A binder at this site on 4a-hydroxytetrahydrobiopterin dehydratase, a flowering-plant enzyme, faces a chemically mixed surface. Exposed leucine, isoleucine and valine side chains lie among lysines and acidic residues on helices and their adjoining loops, so covering the greasy parts risks stripping water from the charged ones. The binder here is a nanobody. All the structures and outcomes below are computed, and none has been measured in the lab.

Target sequence: MDDLLTKKCVPCNSKDLRPMTEEAASKLIPKVDGWSLVNEGGTLKLKRSWKVKSFTKGLELFQLVSDIAESEGHHPDLHLVGWNNVTIEIWTHAVGGLTENDFILAAKMNVLDLQHLLRKKKDG

Starting nanobody: EVQLVESGGGLVQPGRSLTLSCAASGFTISNDMGGWYRQAPGKQRELVAAMFRSSTRYADSVKGRFTISRDNAKNSIYLQMNSLRPEDTALYYCAATDNREGKGYWGQGTQVTVSS

Backbone model:
């Protein structure tokens, strides 16, 4: 919510980097609106999906995300499936789970202005 | 060394405008995450506005009234506050992240008081 935007991701090779428990991660979820905590095969991840206007708009969304990820040195998994379904998963491969880095990245991604890329709701 | 210096606060009447300034030294804010936060008495510090490159985000309570911007030549960020309300009364902080150290830095804060 507030303090995550002022933090910087630490290098993935740090010996002090440890995966979060599900309880610790759950306490941070309210700070990253729109992101869900998921457990996939024992691996905790942050996951968020959007429906974009077109395939090309999905690629534009990925370029905006890439700018933040490169600045932080921490990179998400990017999925574009079925033309216009974007799913982004954030986790720390080095520890096989979630770290504070994942929440820092999610909070900073929430600064991105994505509305012009997203499909409008039906009848809306 | 990283230094953030805020200015522009003061006492103003409801409906008036103020511009806050935050000058950075020791790093370049043009490509980094930067923002404005505020803390009213008895409340937690909250995000007012954030920016990264050309993207901006605002707290719902200030959308349409406040505008964050930057001036690359002065290595500064600004908060234009229009249509001020008594509930905007708070200590306003500028914050930014130093890419080299992985730390956030805060200014000293500048007081904005909106009262008739």
């Amino acid at each position: 919510m507030d303090d995550l935007l002022t933090k910087k991701c630490v290098p993935c090779n740090s010996k002090d980097l440890r995966p979060m428990t599900e309880e610790a991660a759950s306490k941070l979820i309210p700070k990253v609106d729109g992101w869900s905590l998921v457990n996939e095969g024992g691996t905790l991840k942050l996951k968020r999906s959007w429906k974009v206007k077109s395939f090309t708009k999905g690629l534009e969304l990925f370029q905006l995300v890439s700018d933040i990820a490169e600045s932080e040195g921490h990179h998400p998994d990017l999925h574009l499936v079925g033309w216009n379904n974007v799913t982004i998963e954030i986790w720390t491969h080095a520890v096989g789970g979630l770290t504070e880095n994942d929440f820092i990245l999610a909070a900073k991604m929430n600064v991105l202005d994505l509305q012009h890329l997203l499909r409008k709701k039906k009848d809306g | 060394e990283v230094q953030l210096v805020e200015s522009g606060g003061g006492l103003v009447q409801p409906g008036r405008s103020l511009t806050l300034s935050c000058a950075a030294s020791g790093f370049t804010i043009s490509n980094d995450m930067g923002g404005w936060y505020r803390q009213a008495p008895g409340k937690q510090r909250e995000l007012v506005a954030a920016m990264f490159r050309s993207s901006t985000r605002y707290a719902d309570s200030v959308k349409g009234r406040f505008t964050i911007s930057r001036d690359n030549a002065k290595n500064s960020i600004y908060l234009q506050m229009n249509s001020l309300r008594p509930e905007d009364t708070a200590l306003y902080y500028c914050a930014a992240t130093d890419n080299r150290e992985g730390k956030g830095y805060w200014g000293q804060g500048t007081q904005v008081t909106v009262s008739s």

Numbering runs sequentially along each chain, without an antibody scheme. In the starting model, the nanobody's M33, L47 and A50 cover a patch formed by the target's L5, K108 and V111. CDR2 stretches from target D67, I68 and S71 across to N110 through D113, while the binder's Y37, G104 and W106 gather around target T6. Each variant is built on and compared with the working design, meaning the best one so far.

R53K/S55R, both in CDR2, is predicted to diminish binding. R53 normally forms a salt bridge with target D67, and S55 rests against target L112 while hydrogen bonding to the D113 backbone. The variant has no reliable bound model, so its contacts are unknown. Lysine keeps the charge but has less reach, and arginine may be too bulky for the serine's place; either could be responsible.

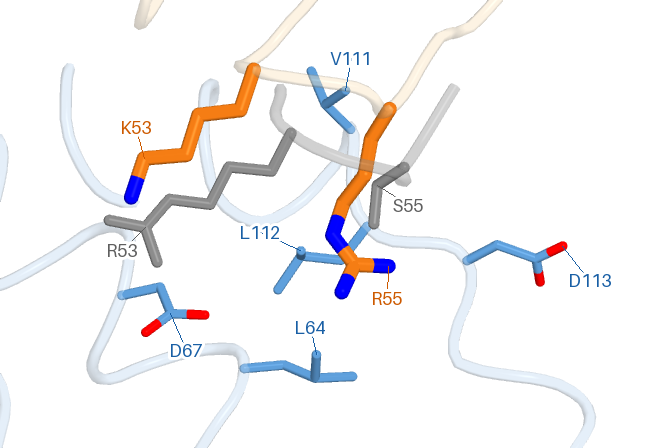
R53K and S55R near target D67, L112 and D113, with old side chains in gray, new ones in orange and target residues in blue. In every panel, a dashed line is a polar contact in that particular model; the text follows the consensus of the predictions, so the two can differ.

R57V/T97H scores below the starting design. In CDR2, R57 lies along target N110 and V111 and hydrogen bonds to the N110 backbone, something a valine side chain cannot do. T97 in CDR3 only grazes target L5, T6, K7 and K108. This variant cannot be placed with confidence either, and the effects of its swaps cannot be separated.

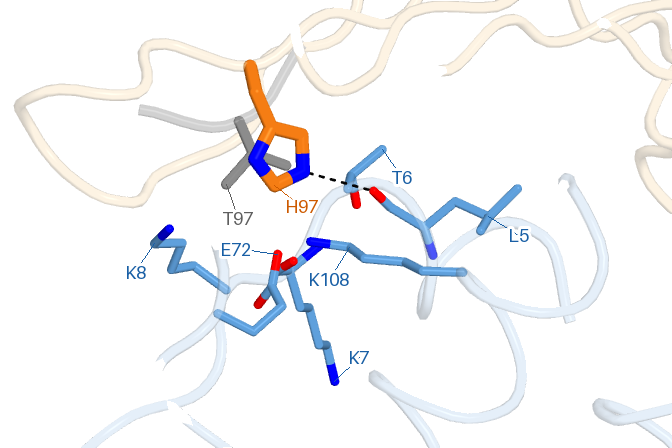
T97H beside target L5, T6, K8 and K108.

G102W, in CDR3, is predicted to boost binding greatly. The glycine hardly reaches target K8, whereas the tryptophan lies against K8, C9 and E72, and the binder's N99 gains a hydrogen bond to target K8. Lysine and glutamate have hydrocarbon stems beneath their charged tips, so a broad indole ring probably finds useful surface even in this polar spot. This becomes the working design.

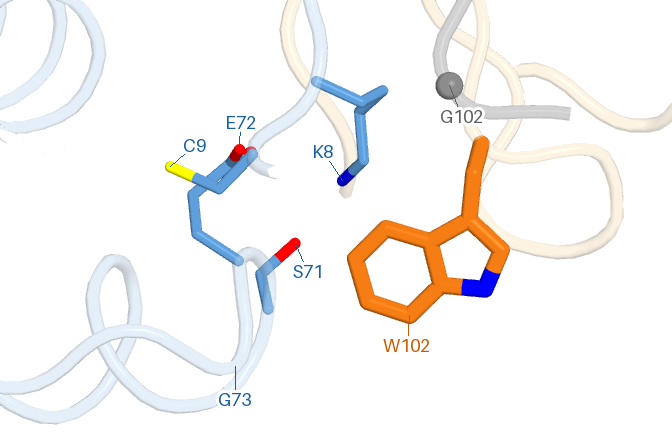
G102W with target K8, C9 and E72.

With G104S, also in CDR3, predicted binding is much weaker. The glycine makes a backbone-to-backbone hydrogen bond with target T6; the serine also bonds to that backbone and presses against the residue. Elsewhere, the binder's W102 gains contact with target P11, while its T97 loses contact with target K8. That suggests a shift in the loop, though the contacts do not explain so large a drop. Glycine stays in the working design.

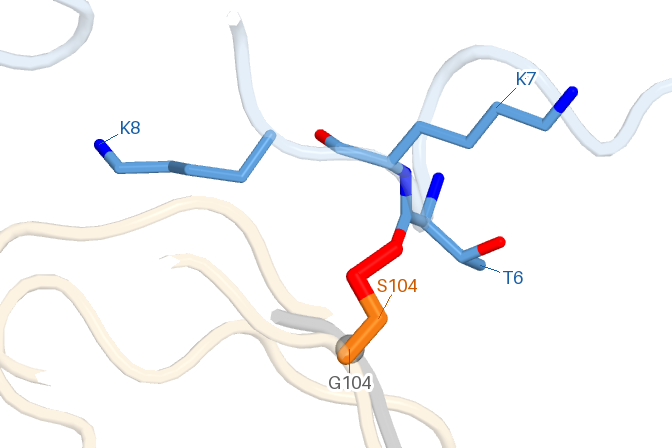
G104S next to target T6, K7 and K8.

Predicted affinity increases with the CDR3 pair T97N/K103R. In the working design T97 leans on target T6 and K8. Asparagine keeps the K8 contact and adds hydrogen bonds to target K108 and the backbone of L5 and T6, while the binder's W102 picks up a bond to the target's C9 backbone. Position 103 remains at the fringe, near target K8. The amide, able both to donate and to accept hydrogen bonds, looks like the more plausible contributor, but it is not tested alone. Both swaps are carried forward.

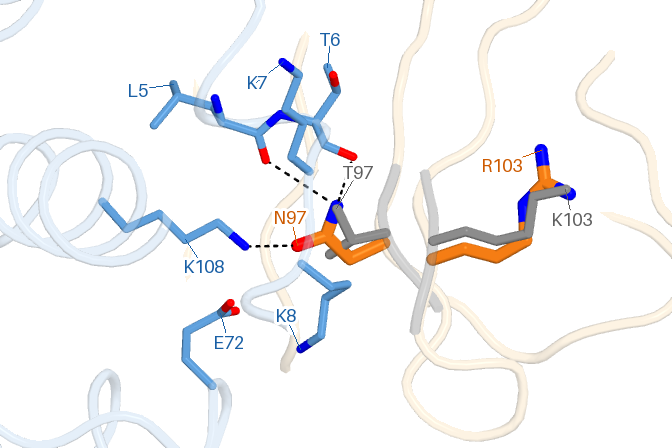
T97N and K103R among target L5, T6, K8 and K108.

M33I/F52L is expected to hurt badly. M33 in CDR1 sits against target K108 and V111, and F52 in CDR2 spreads over the helix bearing target D67, I68 and S71. No dependable pose emerges for the variant. Both swaps preserve hydrophobicity, so shape is the likely problem: isoleucine branches early and lacks methionine's flexible reach, and leucine has no flat aromatic face.

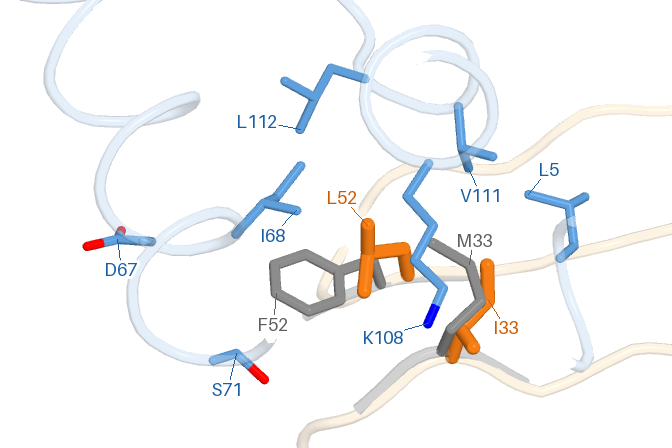
M33I and F52L with target D67, I68, S71, K108 and V111.

N97D/G104S scores above the working design. Position 97 trades its neutral hydrogen bonds for salt bridges with target K8 and K108, although it now brings a negative charge close to target E72. S104 touches target T6 and bonds to its backbone, where the glycine had been making only faint contact. The binder's N99 gains a bond to the target's S71 backbone, and W102 also reaches S71. Meanwhile, the binder's D32 loses both its salt bridge with target K8 and its unfavorable proximity to E72.

A carboxylate between lysines is an attractive explanation, particularly since G104S alone was predicted to hurt when position 97 was threonine. Still, the serine may behave differently in its new surroundings, so the gain belongs to the pair. Both join the working design.

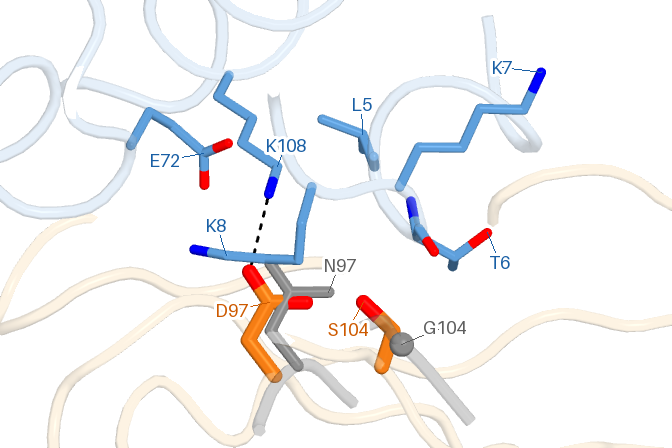
N97D and G104S near target T6, K8, E72 and K108.

W102T/S104K sharply decreases predicted affinity. The tryptophan covers target K8, S71 and E72 and bonds to the C9 backbone, whereas threonine merely brushes K8 and C9. K104 still meets target T6 and bonds to the L5 backbone, but puts a positive charge near target K108. Among other shifts, the binder's D97 loses its salt bridge to target K8. Lost aromatic surface and charge repulsion may both contribute.

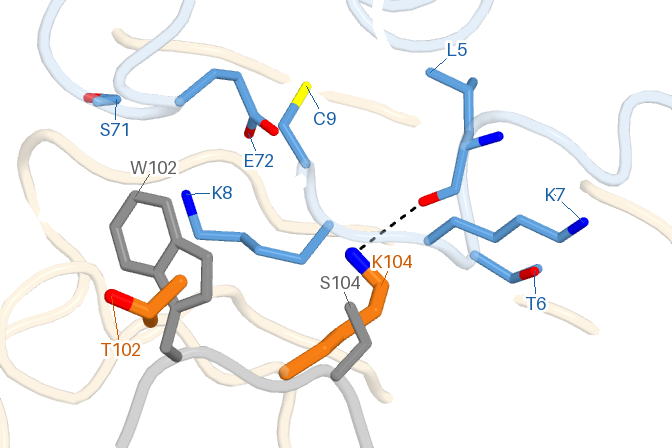
W102T and S104K alongside target L5, T6, K8, C9, S71 and E72.

N99H, a single CDR3 swap, is predicted to diminish binding. The asparagine hydrogen bonds to target K8 and S71, including the S71 backbone. Histidine retains only a glancing contact with S71, and the binder's W102 loses its hold on that residue too. An imidazole can form hydrogen bonds, but apparently not with the geometry the amide offers here.

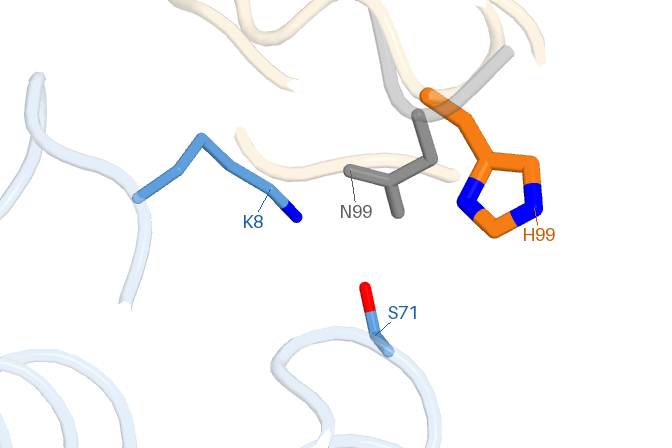
N99H with target K8 and S71.

T56S/S104K scores far below the working design. T56 in CDR2 uses its backbone to bond to target D113; with serine, that bond disappears and only a slight contact with target V111 is seen. K104 again bonds to the target's L5 backbone in place of T6. The binder's F52 and W102 both come away from target S71, and its D97 no longer nestles against target K8. Such scattered losses suggest that the nanobody sits differently. K104 is a suspect, being common to this variant and W102T/S104K, but neither isolates it.

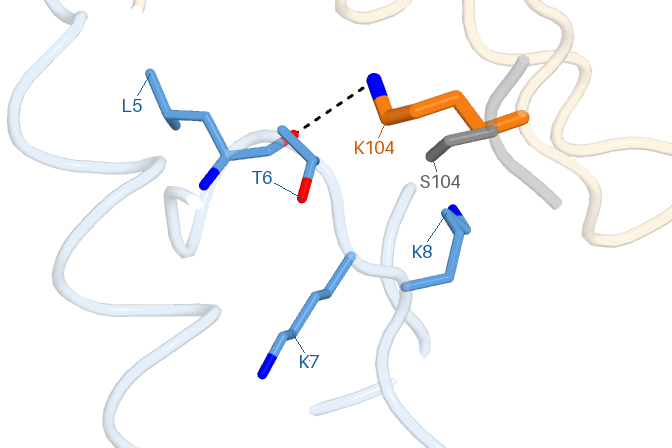
S104K beside target L5, T6, K7 and K8.

For M33D/A95L, predicted binding is far weaker. M33 normally lies on target K108 and V111, while A95, at the base of CDR3, scarcely meets target T6. The variant yields no trustworthy complex. Aspartate might seem a natural partner for K108, but it would also put a short, charged side chain against a valine, and leucine may crowd the foot of the loop.

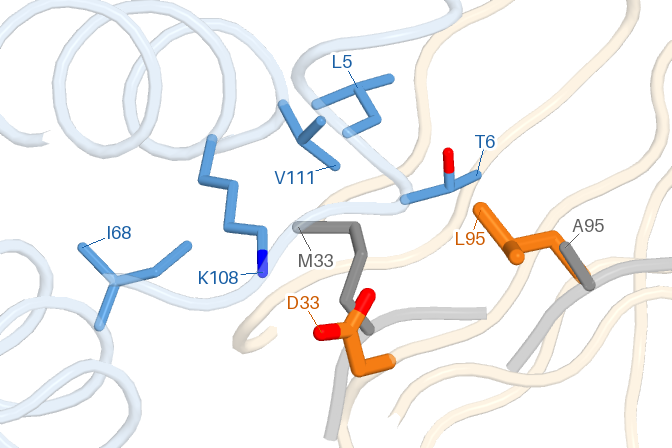
M33D and A95L laid onto the earlier design's pose, with target L5, T6, K108 and V111.

A95Q/R103E is expected to hurt. Glutamine makes fuller contact with target T6 than alanine does, but the binder's S104 stops pressing on that residue, so one contact seems to displace another. Position 103 only skims target K8 with either charge, and the glutamate forms no salt bridge. The contacts give no clear cause for the decline.

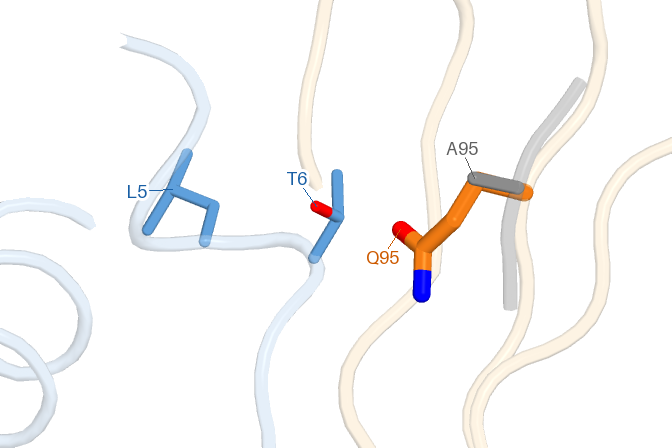
A95Q next to target L5 and T6.

Predicted affinity decreases steeply with S54T/D97S. Position 54 in CDR2 goes from a marginal contact with target D113 to no steady contact at all. Serine at 97 gives up the salt bridges to target K8 and K108, barely reaching K8, and the binder's N99 loses its bond to the target's S71 backbone. Losing the interactions at 97 is the likelier cause, although an effect of T54 on loop shape cannot be excluded.

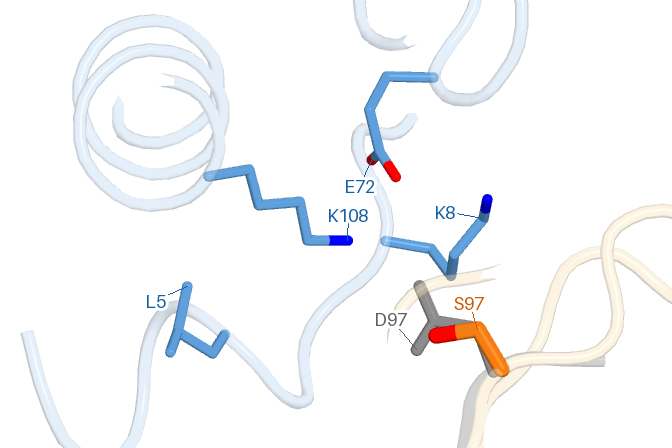
D97S among target L5, K8, E72 and K108.

D32H/S55Y is predicted to diminish binding substantially. In the working design, D32 in CDR1 hydrogen bonds to target S71, and S55 fits against target L112 and D113, bonding to the latter's backbone. The variant's pose is too uncertain to interpret. As with S55R, a large side chain may not fit where serine does, but here too a second swap clouds the comparison.

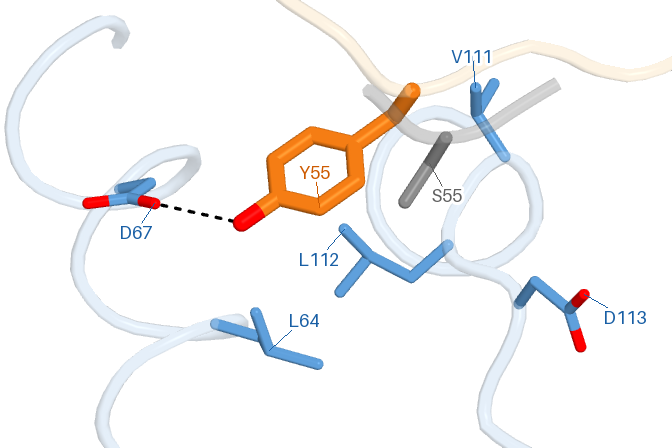
S55Y near target V111, L112 and D113.

D97E/S104V also scores far below the working design. At stake are D97's salt bridges to target K8 and K108 and S104's bond to the target's T6 backbone, and there is no reliable model of what replaces them. Glutamate keeps the charge but may carry it too far out, while valine substitutes a branched, nonpolar group for a small hydroxyl.

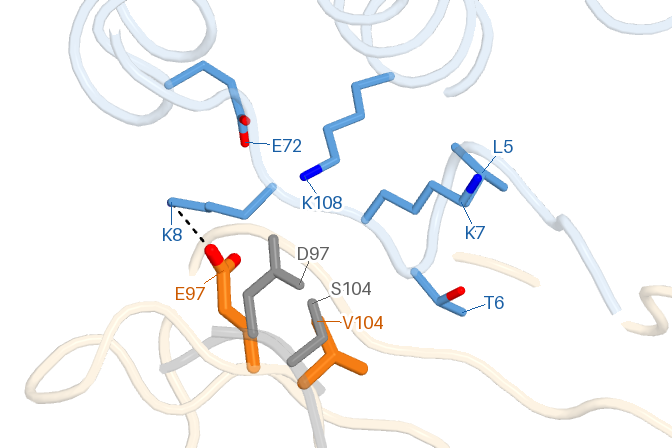
D97E and S104V with target T6, K8, E72 and K108.

With R57V alone, predicted binding is much weaker. The arginine spans target N110 and V111, whereas valine reaches only V111. No salt bridge is involved, so the long side chain may matter for the surface it covers, though this modest contact change does not fully account for the size of the drop.

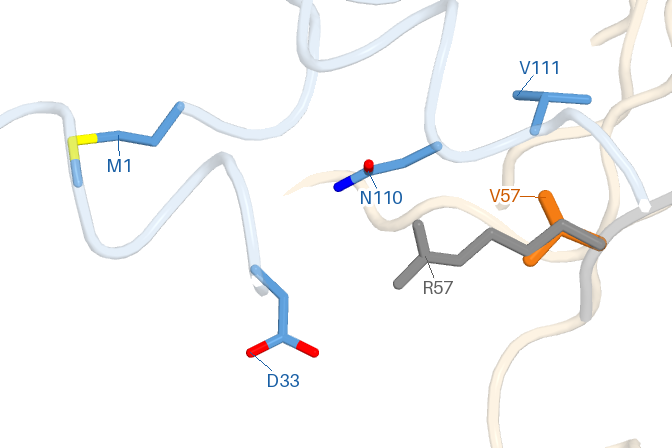
R57V beside target N110 and V111.

The best design overall is the one that emerges from the N97D/G104S variant. It differs from the start by T97D/G102W/K103R/G104S, scores far above it, and has a confidently modelled interface.

Final nanobody: EVQLVESGGGLVQPGRSLTLSCAASGFTISNDMGGWYRQAPGKQRELVAAMFRSSTRYADSVKGRFTISRDNAKNSIYLQMNSLRPEDTALYYCAADDNREWRSYWGQGTQVTVSS

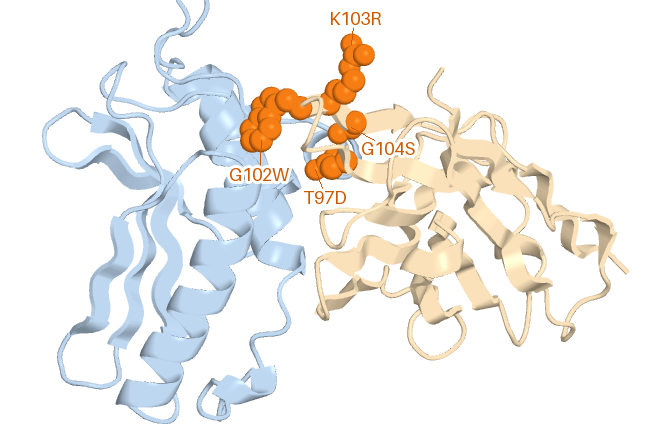
The whole final complex, with the target in pale blue, the binder in pale orange and side chains that differ from the start as orange spheres.

The predictions favor a binder whose CDR3 closes around the target's K8. That means a large aromatic at 102 lying across target K8, S71 and E72, an aspartate at 97 bridging target K8 and K108, and an asparagine at 99 bonding to target K8 and S71. Single swaps support W102 and N99, whereas the case for D97 rests on paired ones. Position 104, against target T6, seems best kept small, with serine favored only in the company of D97, and position 103 contributes little direct contact.

On the rest of the interface, the models favor keeping a flexible, nonpolar M33 over target K108 and V111, an aromatic F52 and a positive R53 at the helix around target D67, a small S55 beside target L112 and D113, and a long R57 over target N110 and V111. Of these, only R57 is tested alone. The predictions argue against shortening 57 or 102 and, less directly, against bulk at 55, 95 or 104 and a charge at 33. Even conservative-looking swaps appear in lower-scoring variants, so match side-chain length and shape as carefully as charge and polarity.